# Shaping a minibinder for a CTLA-2-alpha-like protein

Our target is the CTLA-2-alpha-like protein of Styela clava: MSNKPKVEEWEKNWEAWKVKFDKKYDSAEEEERRHNIWLQNKAKIEEHNKLADAGESTYYQGVNQFADRAEDEPVCGCQHGGLK

We start from this 72-residue minibinder: SMEEAVARELLKDYGIQFDYIIREYRNGRLSEEEVERDLAMLVDYVAHNAYIKKEVRRLLFEEMLRKFREAQ

In silico complex, binder last:
């Protein structure tokens, strides 16, 4: 059948996404910063998935619990470096 | 196989993160055990970003380990 994943409502809506992952931010300013990052990541995911729809990529991406993090923010020890 | 092709594409797409870990090993800042731990964590991170089957996740990790062994 389809290899294309079903897109859930919380993948499309910031407020629903925050509820889904119990996101809490220290201020309205911090939330605005995180929301902008989330929008950028969602746009990148959508662009990648267009390549997958066209057969130019072999996999699909999805909005996840880390979508409010910049690519250079550590989500595992390897990316943080620790030693530097 | 198709699963192998997906794993190779993922490794290419996350190549910067993989190469960083290998560089840290070569520079003596990571032990072999720490590399294997960090590669397992990288695979977990990829699996959170991409819709991939469990078999693809396993193949990705195996490919990373193979490339690490070649770099030793």
């Amino acid at each position: 059948m389809s290899n294309k994943p079903k897109v859930e409502e919380w993948e499309k809506n910031w407020e629903a996404w925050k509820v889904k992952f119990d996101k809490k931010y220290d201020s309205a300013e911090e939330e605005e910063r995180r929301h902008n990052i989330w929008l950028q990541n969602k746009a990148k995911i959508e662009e990648h998935n267009k390549l997958a729809d066209a057969g130019e990529s072999t996999y699909y991406q999805g909005v996840n619990q880390f979508a409010d993090r910049a690519e250079d923010e550590p989500v595992c020890g390897c990316q943080h470096g620790g030693l530097k | 196989s198709m699963e192998e092709a997906v794993a190779r594409e993922l490794l290419k797409d996350y190549g910067i993160q993989f190469d960083y870990i290998i560089r840290e090993y070569r520079n003596g800042r990571l032990s072999e055990e720490e590399v294997e731990r960090d590669l397992a964590m990288l695979v977990d991170y990829v699996a959170h970003n991409a819709y991939i089957k469990k078999e693809v996740r396993r193949l990705l990790f195996e490919e990373m380990l193979r490339k690490f062994r070649e770099a030793q």

Let's look at the site. The target offers a loop running from Ser57 to Gln65, and a second stretch around Val75 and Cys78. From the binder's first helix, Val6, Glu9, Leu10 and Asp13 gather around target Thr58 and Tyr59. The second helix passes target Cys78, Cys76 and Val75, and then binder Asn49 and Tyr51 pair their backbones with the target loop.

Nothing here is measured: every structure and every effect on binding comes from a prediction model. Each variant adds mutations to the best binder so far, which we call the current lead.

## 1. Asp13→Tyr + Tyr14→His + Gln17→Glu

Per the model, this triple mutation probably impairs recognition of the target. In the first helix, Asp13 hydrogen-bonds to target Tyr59, while Tyr14 and Gln17 only graze the target. The variant cannot be placed reliably. Losing the aspartate's bond may matter, but we cannot separate the three changes.

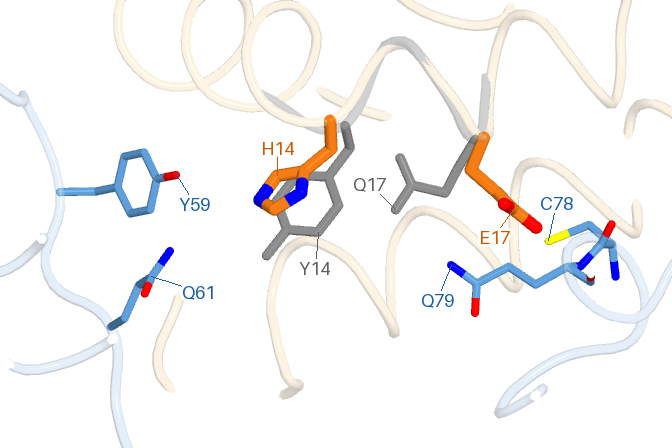
Gln17→Glu and Tyr14→His are overlaid on the earlier pose, with old side chains gray, new ones orange, and target Tyr59, Gln61, Cys78 and Gln79 blue. The close-ups each come from a single predicted structure, whose polar contacts are dashed; the description keeps to bonds found in a majority of the models.

## 2. Tyr51→Thr

With Tyr51→Thr, predicted binding comes out weaker than for the current lead. From the loop after the second helix, Tyr51 lies against target Pro5, Tyr60, Gln61 and Gly62 and hydrogen-bonds to target Glu11. Threonine is presumably too short to span that surface, and no convincing complex emerges.

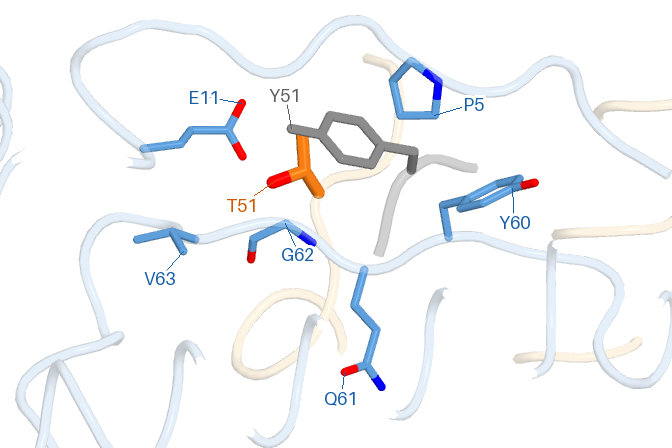
Tyr51→Thr is shown with target Pro5, Glu11 and Tyr60 through Val63.

## 3. Glu9→Pro

Glu9→Pro is likely a setback for predicted binding. Glu9 hydrogen-bonds to target Ser57 and Thr58, including the latter's backbone. Proline cannot replace those bonds and tends to distort a helix. Either problem could explain why the model no longer settles on a pose.

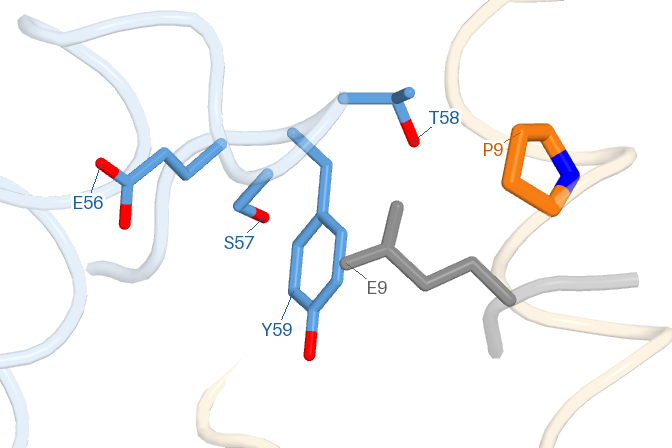
Glu9→Pro appears beside target Glu56 through Tyr59.

## 4. Gln17→Asn

Versus the current lead, the Gln17→Asn variant is predicted to be the weaker binder. We keep the amide and shorten its reach by one carbon, and the docking becomes uncertain. Since Gln17 only brushes target Gln79, its contacts here do not explain the loss.

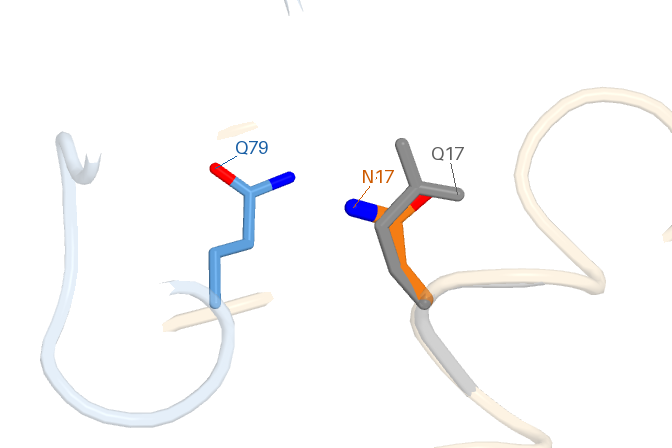
Gln17→Asn is laid onto the earlier pose near target Gln79.

## 5. Asp13→Glu + Tyr20→Trp + Ile21→Leu

The model suggests that this combination probably impairs recognition. Along the first helix, Asp13 bonds to target Tyr59, Tyr20 rests on target Cys78 and Gly81, and Ile21 skims that same cysteine. Each replacement stays within its chemical family, yet the variant has no dependable pose. Shape may be the issue, though we cannot say at which position.

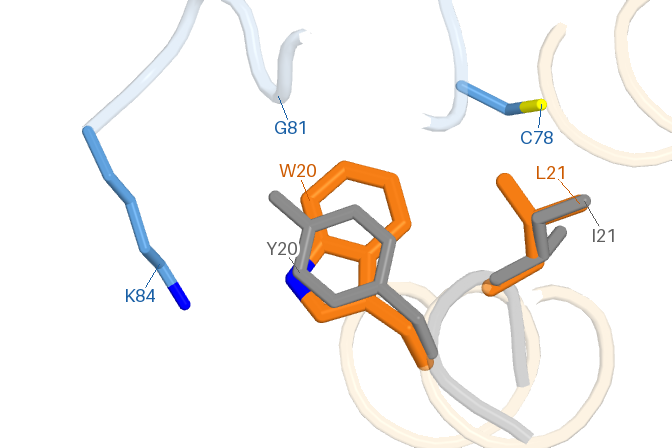
Tyr20→Trp and Ile21→Leu are superimposed on the earlier pose, with target Cys78, Gly81 and Lys84.

## 6. Ile16→Val

With Ile16→Val, computed binding comes out about equal to the current lead's. Ile16, in the first helix, has no consistent partner, and valine makes only glancing contact with target Gly82 and Leu83. There seems little to gain or lose, and we keep isoleucine.

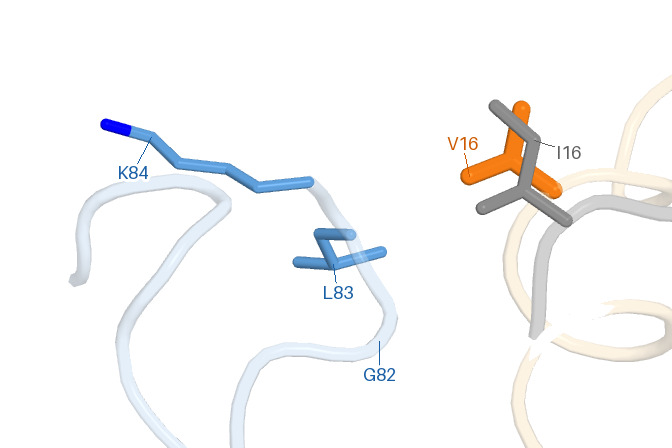
Ile16→Val is drawn with target Gly82, Leu83 and Lys84.

## 7. Glu34→Asp

Glu34→Asp is likely a wash in the prediction. Neither side chain steadily engages the target from this spot on the second helix, and the negative charge is preserved. Our starting design remains the current lead.

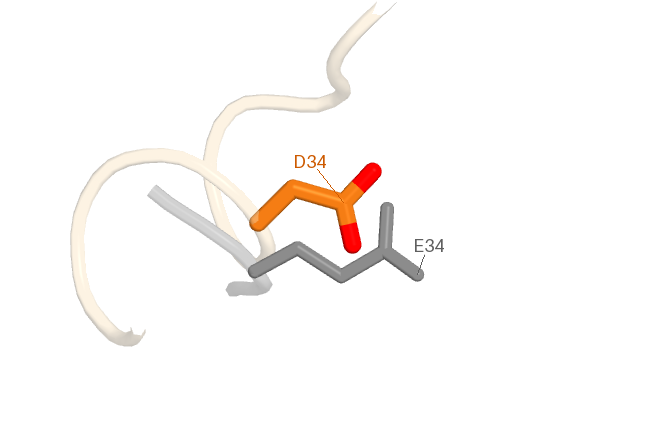
Glu34→Asp is shown with no target residue close enough to draw.

## 8. Asn49→Tyr

Against the current lead, the Asn49→Tyr variant is expected to bind more weakly. Asn49 ends the second helix, pairing its backbone with target Gly62 and hydrogen-bonding to target Asn64. With tyrosine, the model finds no trustworthy arrangement. A bulky ring may be hard to fit where the backbones come so close.

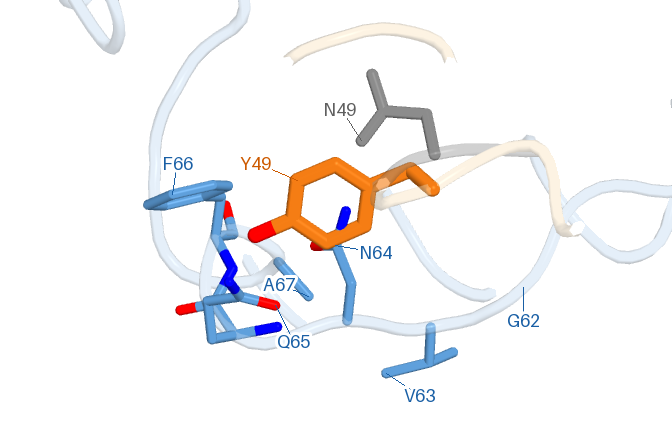
Asn49→Tyr is overlaid on the earlier pose beside target Gly62 through Ala67.

## 9. Met41→Val

Per the model, Met41→Val probably hurts recognition of the target. Met41 reaches from the second helix to target Cys76, whereas the valine variant cannot be positioned with confidence. Valine is shorter and, branching close to the backbone, less comfortable in a helix. Both features could contribute.

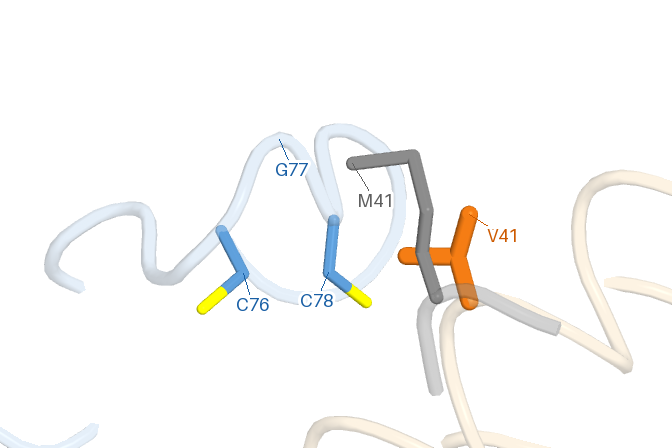
Met41→Val appears with target Cys76, Gly77 and Cys78.

## 10. Ile21→Trp

With Ile21→Trp, modelled binding comes out weaker than for the current lead. Ile21 scarcely reaches target Cys78, and the much larger tryptophan leaves the complex poorly defined. So faint an original contact tells us little about why.

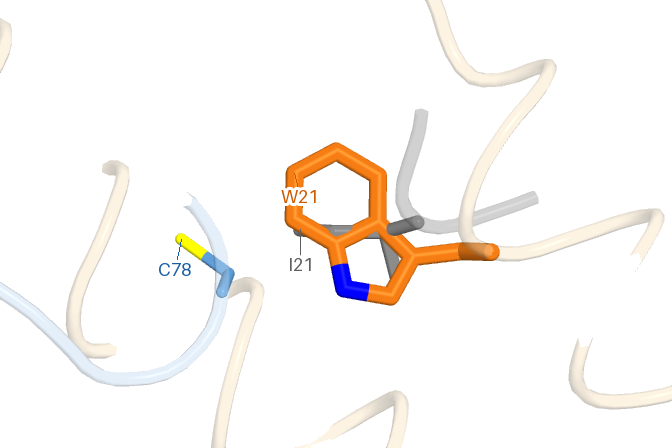
Ile21→Trp is laid onto the earlier pose next to target Cys78.

## 11. His48→Ser

His48→Ser is likely an improvement in predicted binding. Near the end of the second helix, His48 leans on target Gln65 and makes a backbone hydrogen bond to target Asn64. Serine gives up the Gln65 contact, keeps the backbone bond and adds its own bond to Asn64, while binder Asn49 loses its bond to that residue. A small hydroxyl seems to suit this close approach. We carry Ser48 forward.

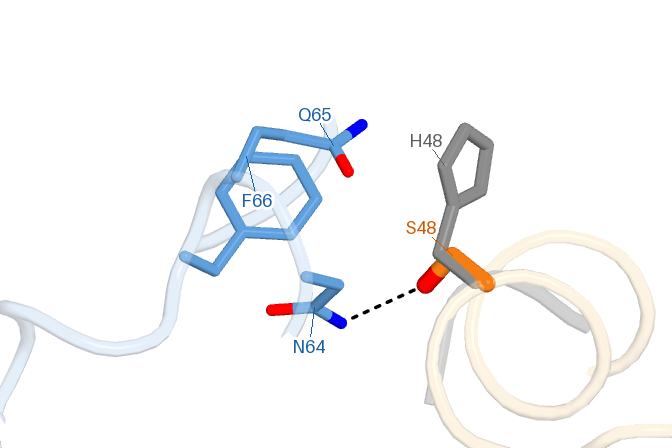
His48→Ser is shown with target Asn64, Gln65 and Phe66.

## 12. Ile21→Met

Versus the current lead, the Ile21→Met variant is probably the weaker binder, by the model's estimate. Ile21 now has no regular partner, while methionine reaches target His80. Notice that an added contact need not help. The contacts leave this loss unexplained, and isoleucine stays.

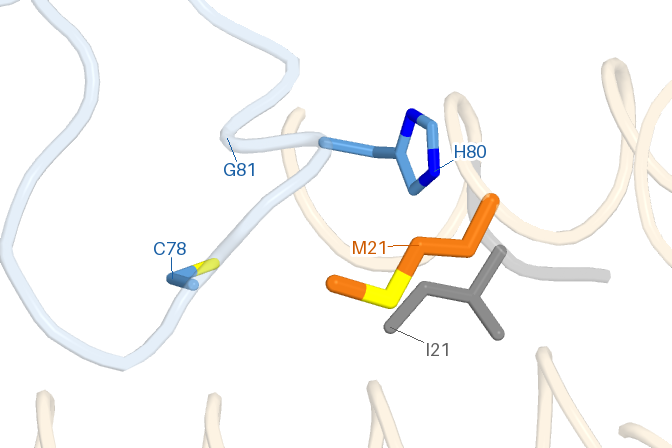
Ile21→Met is drawn beside target Cys78, His80 and Gly81.

## 13. Asn49→Gln

Per the model, Asn49→Gln probably enhances recognition of the target. With Ser48 in place, Asn49 contributes only its backbone bond to target Gly62. Glutamine preserves that bond and also settles against target Gln61. A longer, flexible amide plausibly adds reach without the bulk of tyrosine. Gln49 joins the current lead.

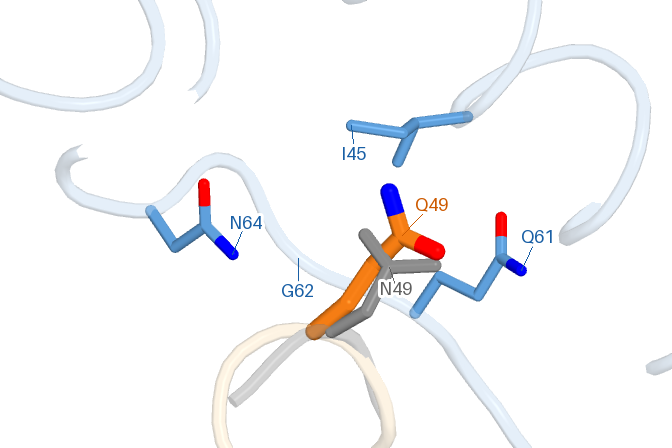
Asn49→Gln appears among target Ile45, Gln61, Gly62 and Asn64.

## 14. Glu34→Asp

With Glu34→Asp in this new background, predicted binding comes out about level with the current lead. Again, neither acid holds a contact with the target. Elsewhere, binder Val6 picks up target Tyr59, to no evident benefit. We keep Glu34.

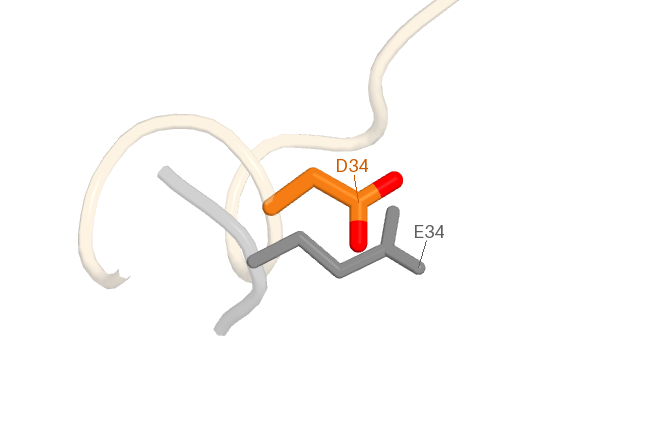
Glu34→Asp is pictured without target residues, as none lies near enough.

## 15. Tyr14→Trp

Tyr14→Trp is likely an improvement, the model says. Tyrosine only grazes target Tyr59 and Gln61, whereas tryptophan sits against Tyr59, perhaps because its broader ring system closes the gap.

Other contacts shift too. Binder Val6 meets target Tyr59, binder Ile16 meets target Asp72, and binder Gln17 bonds to the backbone of target Glu71. Meanwhile, binder Tyr20, Met41 and Gln49 lose their packing against target His80, Gly77 and Gln61, respectively. The gain may partly reflect this wider resettling. We keep Trp14.

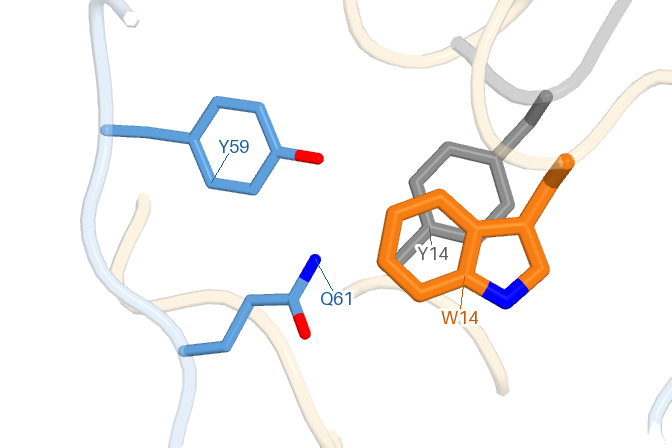
Tyr14→Trp is shown with target Tyr59 and Gln61.

## 16. Val6→Thr + Tyr20→Ile + Arg37→Glu

Versus the current lead, this variant is predicted to be the stronger binder. Threonine resembles valine in shape but carries a hydroxyl, so position 6 stays against target Tyr59 and trades packing for a hydrogen bond at target Thr58. Tyr20 rests on target Pro74 in the current lead, while Ile20 only brushes target Asp72. On the second helix, Arg37 has no steady partner, but Glu37 contacts and hydrogen-bonds to target His80.

Binder Met2 also gains target Thr58, and binder Met41 leaves target Cys76. The new hydrogen bonds are a plausible explanation, but none of these mutations is tested alone. All three go forward.

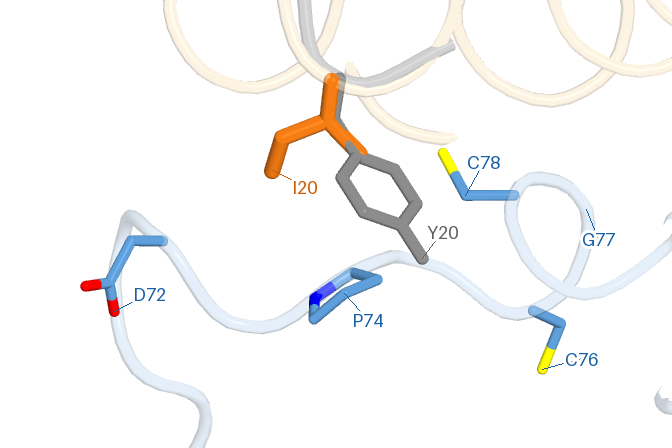
Tyr20→Ile is drawn with target Asp72, Pro74 and Cys76 through Cys78.

## 17. Leu10→Met

Per the model, Leu10→Met probably impairs recognition severely. Both side chains lie against target Tyr59, so the local contact hardly explains so large a drop. Farther off, binder Gln49 loses target Ile45 and its hydrogen bond to target Gln61, touching target Asn64 instead. Binder Ile20 and Met41 gain packing against target Asp72 and Cys76, respectively. Perhaps leucine's branched shape helps seat the whole binder. Leu10 stays.

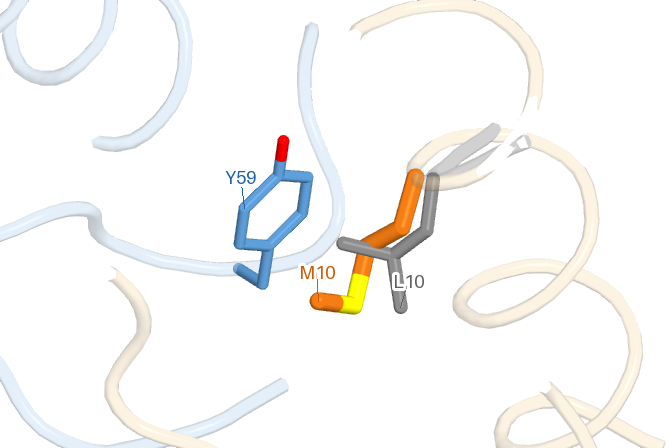
Leu10→Met appears next to target Tyr59.

## 18. Gln49→Ile

With Gln49→Ile, computed binding comes out weaker than for the current lead. By now, Gln49 touches target Ile45 and hydrogen-bonds to target Gln61. Isoleucine keeps the backbone bond to target Gly62 and lies against target Gln61 and Asn64, and binder Met41 regains target Cys76. But a hydrocarbon side chain cannot hydrogen-bond, and the new packing apparently fails to replace glutamine's reach and polar tip. We retain Gln49.

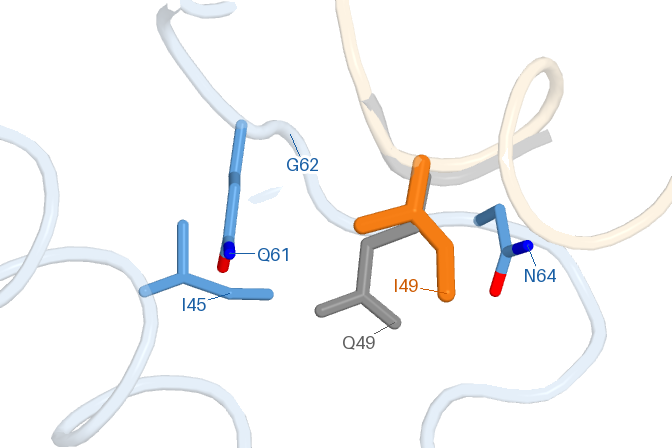
Gln49→Ile is shown among target Ile45, Gln61, Gly62 and Asn64.

## What this target wants from a binder

Our best design is variant 16, predicted to bind far better than the start. It carries Val6→Thr + Tyr14→Trp + Tyr20→Ile + Arg37→Glu + His48→Ser + Asn49→Gln.

Here is its sequence: SMEEATARELLKDWGIQFDIIIREYRNGRLSEEEVEEDLAMLVDYVASQAYIKKEVRRLLFEEMLRKFREAQ

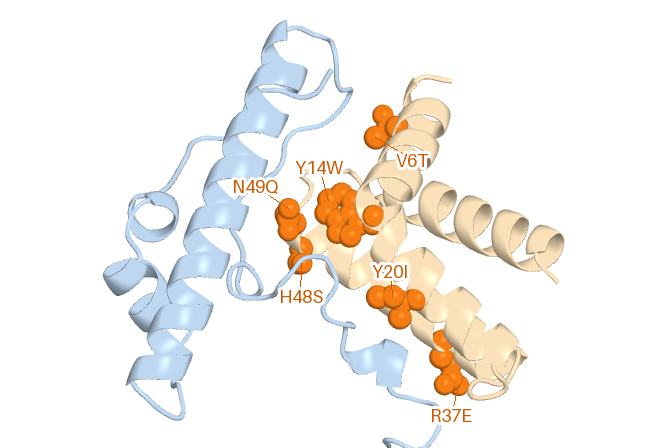
The final complex has the target in pale blue and the binder in pale orange, with side chains that differ from the start as orange spheres.

First, the predictions favor surrounding target Tyr59 with a leucine at binder position 10, a broad aromatic at 14 and a hydrogen-bonding aspartate at 13. Nearby, binder Thr6 and Glu9 supply polar partners for target Thr58, and Glu9 also for target Ser57.

Second, they favor backbone pairing with target Tyr60 and Gly62, supported by a small hydroxyl at binder position 48, a long amide at 49 and a tyrosine at 51.

Third, the favored design has binder Gln17 bonding to the backbone of target Glu71, Glu73 and Val75, and binder Tyr45 covering target Phe66 and Val75. The binder's acidic Glu34, Glu37 and Asp38 gather at target His80, although their separate contributions there are untested.

As for what to avoid, the predictions argue against proline at binder position 9, shorter side chains at 17, 41 and 51, tryptophan or methionine at 21, and tyrosine or isoleucine at 49. They argue most strongly against methionine at 10, however conservative that exchange looks.